Sequence changes in a three-helix minibinder against a peptidase M15A domain

The target is Peptidase M15A from Synergistota, and the binder is a 73-residue minibinder.

Target sequence: MPINDIRLSPHFKLKEFQCRCCGTVKIHPMLLEALERLRELWGNPIVITSGYRCANHNREVGGAKESRHMKGFAVDVVCIASEQARVSKLAREAGFDQAIPYGVRNFIHLGVWPKD

Starting binder sequence: QVKKKLEKAFKKYSKRHFKILAAFYGQLKKLQQQLQQTDDPEEFKEILKVFRVLKPIFLLFVEYAIKKLRRAA

A model of the two together, with the target as the first chain:
């Protein structure tokens, strides 16, 4: 009985956001909204490689102490270098205030900052 | 014209938020029914673990939806 096999929206399940280390999960609805908008704008499947990170996992991967991944406000998504500029622009249009491309590692860090 | 733009934005936001909430509520309702129907203690514990993870997330989604409605009003 997978704890995170719940469908949240047309393109995303809860398990896609679970911590790789412990399997627990946090996700803010603003992040999910922005991801669905990005999916619509980009038109391609979004593959999440990192979602929620617990404190131990964030430390193991060298994440910042105030990482948005630890709050359920960020994801890393697969994106080849040649598309990163376009996808970063679309992500900002979708509502992400953080879009940090990592060309050599073929992913983009995407973050939101909920204000309440 | 301004009134029409506001009504369109409110309708778009509320439809999206209610679809997400309805799906989430349906999942929680299924879990609640499973808890009532299972007589296996280990299955009960596993379902309860899922429920305990999902409930705080659902409440956060509800809170966010309420704030969106208040902002649109």

Every structure and every verdict on binding below was computed by structure prediction; nothing was measured at the bench.

The first candidate changed two residues on the binder's helix 3, F61N and K67R, in the starting design, which was the first running best. With F61N and K67R, binding was predicted to weaken severely. F61 had rested against P29 and L32 of the target, and K67 against the target's D116. The variant could not be placed with confidence, so its new contacts cannot be read. A likely reason is that polar asparagine is a poor replacement for a large aromatic ring on a greasy surface, but the two changes were not separated. The starting design stayed the running best.

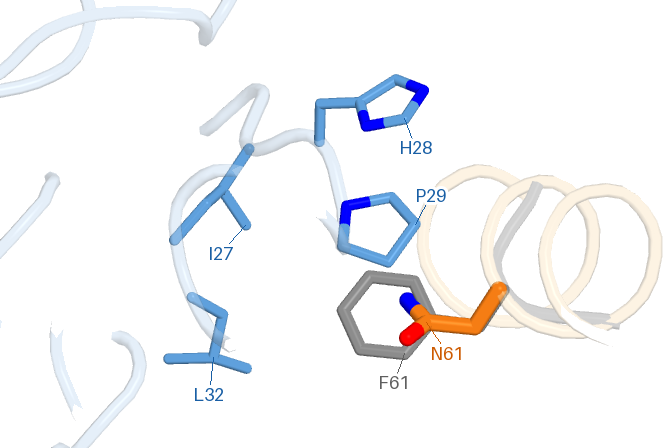
Close-up of F61N, with the old side chain in gray, the new one in orange and the target's I27, H28, P29 and L32 in blue. The close-ups each come from a single predicted structure, whose polar contacts are dashed; the text goes by what most predictions agree on, which may be fewer bonds.

The second candidate carried F61Y and Y64F, also on helix 3. Against the running best, the F61Y and Y64F variant was predicted to lose on affinity. Y64 had lain against the target's H28, P29, M30 and E33, with a hydrogen bond to E33, while F61 covered P29 and L32. Again the model gave no trustworthy placement, so the new contacts are unknown. F61Y may have put a polar hydroxyl where the surroundings are mostly nonpolar. The starting design was kept.

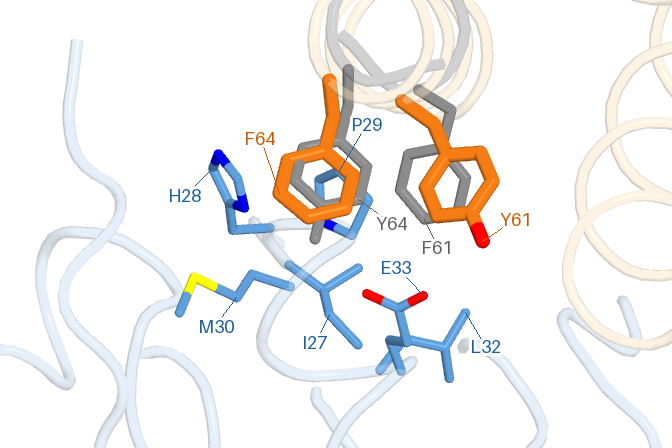
Close-up of F61Y and Y64F, with the target's I27, H28, P29, M30, L32 and E33.

Next came A23T and F24L, neighbors on helix 2. Carrying A23T and F24L, the binder was predicted to attach to the target more firmly. The contacts do not explain why: A23 had touched nothing consistently and T23 only grazed the target's R7, while F24 had sat against L8 and L24 made just a marginal contact there. The pair was tested together, so neither change can be credited alone. This variant became the running best.

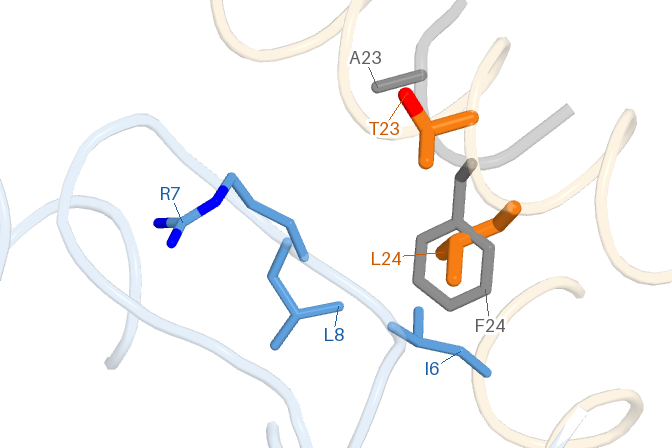
Close-up of A23T and F24L, with the target's I6, R7 and L8.

The fourth candidate added L31E on helix 2 and Y64E on helix 3. The predicted outcome of L31E and Y64E was a loss of binding to the target. L31 had covered the target's M1, and E31 reached nothing consistently. E64 kept H28 and P29 but gave up M30, E33 and the hydrogen bond to E33, and the neighboring F61 lost H28. A negative charge at 64 probably sits badly near the acidic E33, though L31E may have contributed as well. The change was not carried forward.

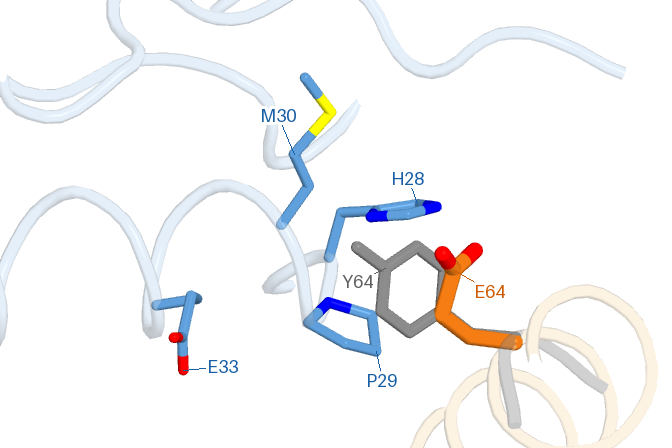
Close-up of Y64E, with the target's H28, P29, M30 and E33.

The fifth candidate paired I57M with Y64L, both on helix 3. In the I57M and Y64L variant, the interaction with the target was predicted to be weakened. I57 had nestled against the target's L14 and I27; M57 met I27, P29 and L32 instead. L64 kept only a slight contact with M30, and the binder settled differently, with L60 and F61 leaving H28 and R16 moving up against the like-charged R37. Leucine has no aromatic ring to spread over H28 and P29, which may have mattered, but I57M cannot be excluded as a cause. The running best was unchanged.

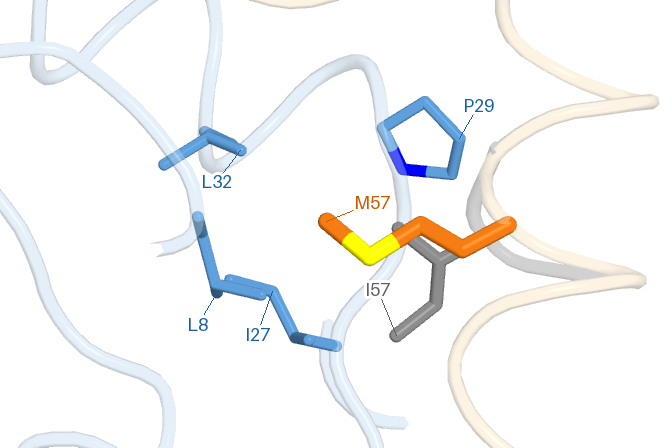
Close-up of I57M, with the old binder laid onto the new pose and the target's L8, I27, P29 and L32.

Y64F was then tried alone. With Y64F, binding was predicted to hold steady. F64 still covered the target's H28, P29 and M30, but lost its contact and hydrogen bond with E33. The ring probably does most of the work here, and the hydroxyl little. That casts more suspicion on F61Y in the earlier pair, although the background had since changed. The running best stayed in place.

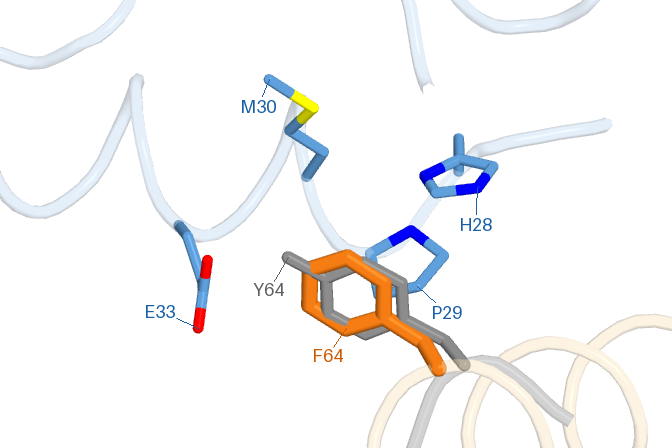
Close-up of Y64F, with the target's H28, P29, M30 and E33.

The next candidate carried A9R on helix 1. Against the running best, the A9R variant was predicted to tie on affinity. Neither A9 nor R9 made a consistent contact with the target, which probably explains the result. Small differences appeared elsewhere: K49 gained M1, V50 lost I3 and F61 lost H28. The change was not kept.

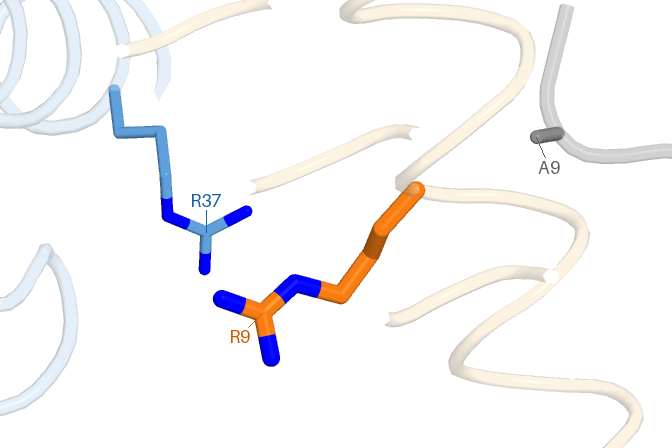
Close-up of A9R, with the old binder laid onto the new pose and the target's R37.

H17V on helix 2 and R71P near the end of helix 3 followed. Carrying H17V and R71P, the binder was predicted to attach to the target with equal firmness. H17 and V17 each made only a fringe contact with the target's E33, and R71 had no more than that with K115 and D116, which P71 lost. The binder's position moved, bringing R16 against R37 and I20 against S9 while L60 and F61 left H28. Since both original side chains contributed so little, there was probably little to lose. The running best carried on without them.

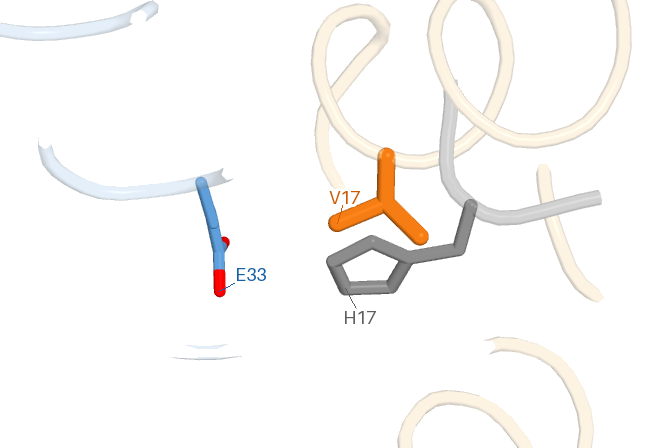
Close-up of H17V, with the target's E33.

The ninth candidate combined I20V on helix 2 with L54A on helix 3. The predicted outcome of I20V and L54A was no real change in binding to the target. I20 had rested against the target's L32, and V20 met L8. L54 had covered I6, while A54 made only a trace of contact with I3. The binder shifted, and R16 lost its salt bridge with E40, but T23 and L24 both reached I6. Those new nonpolar contacts may have made up for the smaller side chains. The pair was set aside.

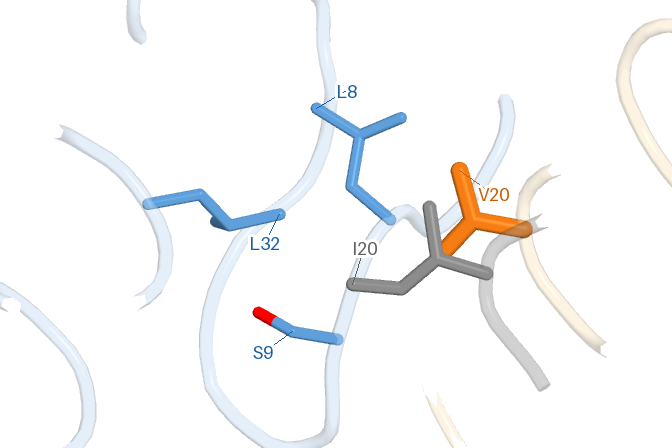
Close-up of I20V, with the target's L8, S9 and L32.

F61L and R71Y were tried next, both on helix 3. In the F61L and R71Y variant, the interaction with the target was predicted to be greatly weakened. F61 had spanned the target's I27, H28, P29 and L32, whereas L61 kept only P29. Y71 lost the slight contacts R71 had made with K115 and D116. In the altered pose, Y64 also gave up P29, M30 and its hydrogen bond to E33. The smaller, non-aromatic leucine probably left much of this patch uncovered, though R71Y was never tested by itself. The running best remained.

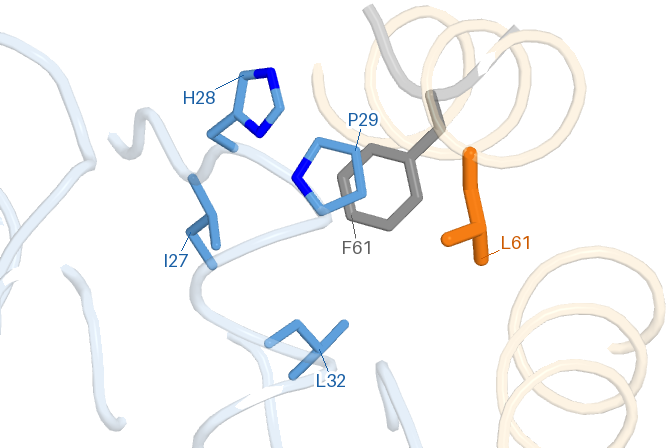
Close-up of F61L, with the target's I27, H28, P29 and L32.

L54P, within helix 3, was a single change. With L54P, binding was predicted to weaken severely. L54 had covered the target's I6, but the variant could not be placed reliably, so its contacts are unknown. Proline tends to break helices, and that is the likelier cause, since trimming the same side chain to alanine had been tolerated alongside I20V. The running best was retained.

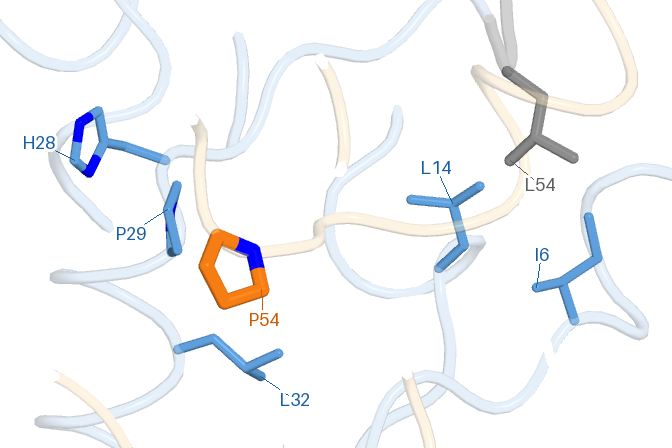
Close-up of L54P, with the variant laid onto the earlier design's pose and the target's I6, L14, H28, P29 and L32.

Q27S, on helix 2, was also tested alone. Against the running best, the Q27S variant was predicted to win on affinity. Q27 had lain against the target's I6; the S27 side chain instead formed a hydrogen bond to the backbone of R7. R16 now touched E33 and R37, but L60 lost H28 and Y64 lost M30 and its hydrogen bond to E33. The small polar serine may suit the exposed backbone of this loop well enough to outweigh those losses. Q27S was carried forward in the new running best.

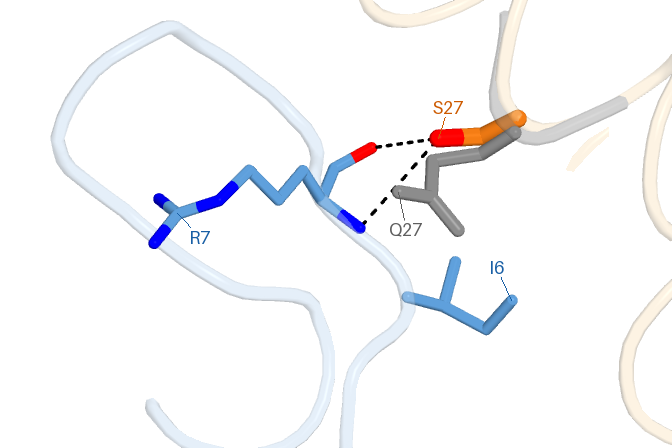
Close-up of Q27S, with the old binder laid onto the new pose and the target's I6 and R7.

H17T on helix 2 and Y64F on helix 3 came next. Carrying H17T and Y64F, the binder was predicted to attach to the target with equal firmness. H17 had only skimmed P29 and E33, while T17 hydrogen-bonded to E33, including through its own backbone. F64 touched P29, M30 and E33 but not H28, and F61 lost H28 too. K68 gained a salt bridge with E33. The new polar contacts may simply have balanced the lost ones. The running best did not change.

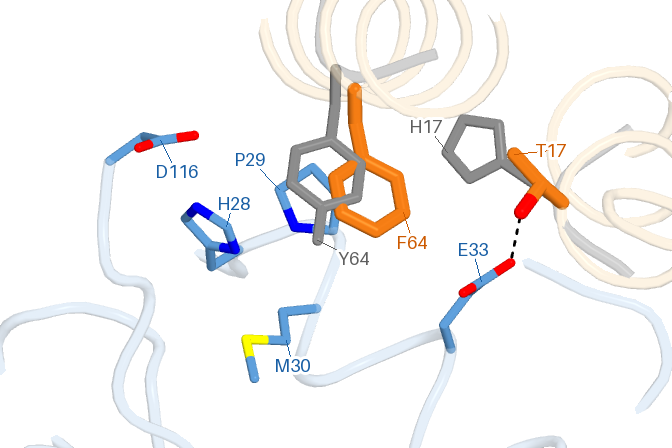
Close-up of H17T and Y64F, with the target's H28, P29, M30, E33 and D116.

L60Q, on helix 3, was a single change. The predicted outcome of L60Q was no real change in binding to the target. Both L60 and Q60 rested against the target's P29. Glutamine is similar in size to leucine, so it can probably cover the proline about as well. The change was not carried forward.

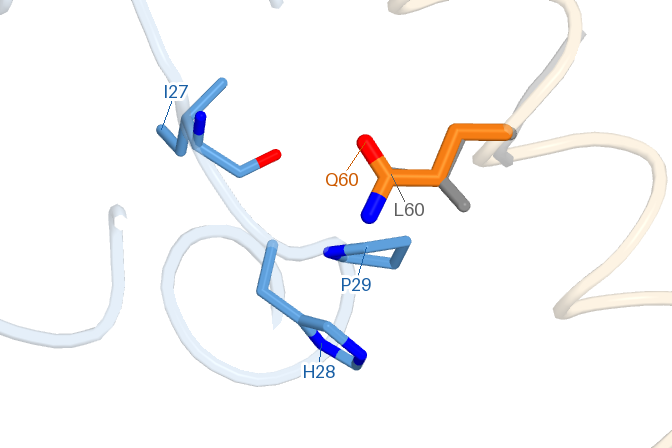
Close-up of L60Q, with the target's I27, H28 and P29.

The next candidate joined Q34M on helix 2 with F61N on helix 3. In the Q34M and F61N variant, the interaction with the target was predicted to be strengthened. Q34 had touched the target's M1, and M34 reached both M1 and I3. N61 kept P29 but dropped H28 and L32. Nearby, Y64 regained M30 and its hydrogen bond to E33, and I57 gained L8, while Y13, V53 and L54 each lost a contact. Nonpolar methionine plausibly suits M1 and I3, but the gain belongs to the pair. F61N had also been part of a heavy loss in the starting design, so its effect may depend on its surroundings. This variant became the running best.

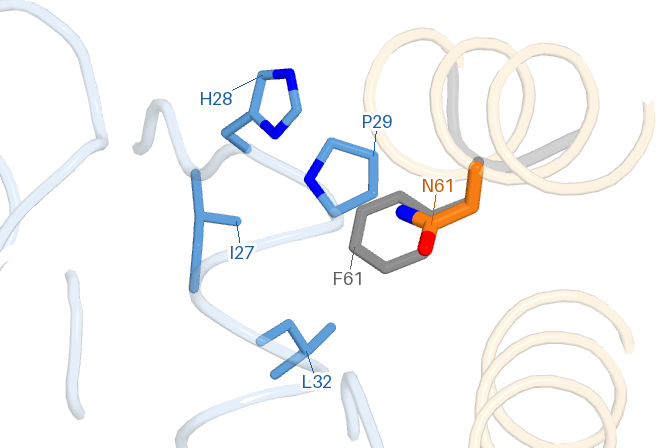
Close-up of F61N, with the target's I27, H28, P29 and L32.

L54F and I57L, both on helix 3, were combined next. With L54F and I57L, binding was predicted to weaken. F54 made fuller contact with the target's I6 and L8 than L54 had. I57 had touched L8, V25 and I27, but L57 kept only I27, and K68 lost its salt bridge with E33. The better contact at 54 evidently did not make up for the rest, and the pair leaves open which change did the harm. The running best was kept.

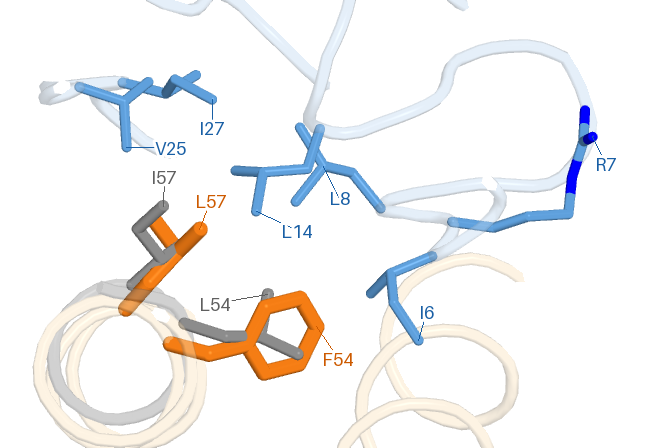
Close-up of L54F and I57L, with the target's I6, R7, L8, L14, V25 and I27.

K67R was then tried alone on helix 3. Against the running best, the K67R variant was predicted to tie on affinity. Both K67 and R67 formed a salt bridge with the target's D116, as expected of two positively charged side chains. This makes K67R a less likely cause of the heavy loss it once shared with F61N, though the background was different then. The running best stood.

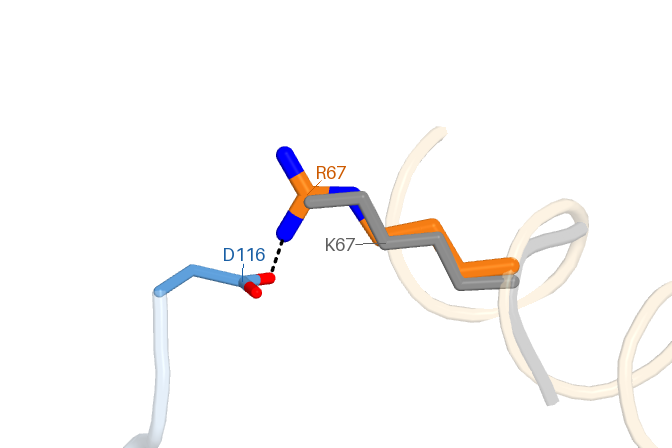
Close-up of K67R, with the target's D116.

The overall best was therefore the candidate that added Q34M and F61N. It differs from the starting design by A23T, F24L, Q27S, Q34M and F61N, and is predicted to bind far better than that design.

Final binder sequence: QVKKKLEKAFKKYSKRHFKILATLYGSLKKLQQMLQQTDDPEEFKEILKVFRVLKPIFLLNVEYAIKKLRRAA

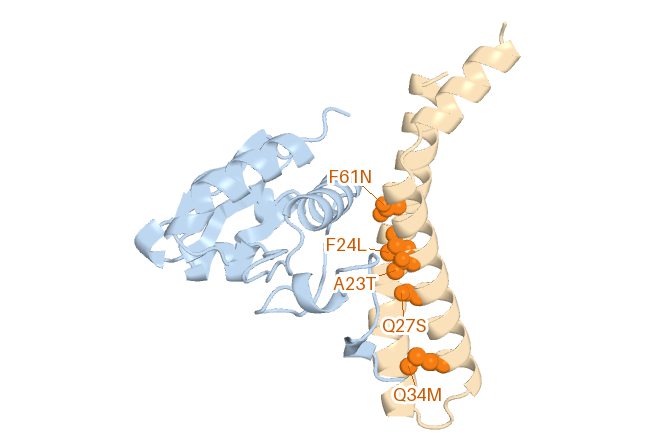
The whole final complex, with the target in pale blue, the binder in pale orange and the side chains that differ from the start as orange spheres.

Taken together, the predictions favor a binder that lays helices 2 and 3 across the target's N-terminal segment, the loop around V25 to H28 and the helix that follows. Near the N-terminal segment, helix 2 does well with a small polar residue at 27, where serine bonds to the backbone of R7; this is the best-supported gain, because it was tested alone. Methionine at 34 suits M1 and I3, and threonine at 23 with leucine at 24 suits R7 to S9, but those gains came from pairs.

On helix 3, position 64 favors an aromatic ring over H28, P29 and M30. Tyrosine and phenylalanine scored alike when swapped alone, while glutamate and leucine appeared only in losing pairs. Isoleucine at 57 is the safer choice for L8, V25 and I27, as methionine and leucine there also came with losses. Position 60 accepts leucine or glutamine against P29. A positive charge belongs at 67, facing D116, and K68 can pair with E33. On helix 2, R16 lies among E33, E36 and E40, which suits its charge, though it also sits close to the like-charged R37 and was never varied.

The clearest thing to avoid is proline at 54, inside helix 3. Acidic residues at 31 and 64 are also poor bets, though they were tested only together. Position 61 remains unsettled: tyrosine and leucine came with losses, and asparagine with both a heavy loss and a gain, so it is best judged in the context of the whole design. Changes at positions 9 and 17, at the margins of the interface, made little predicted difference and offer little to gain.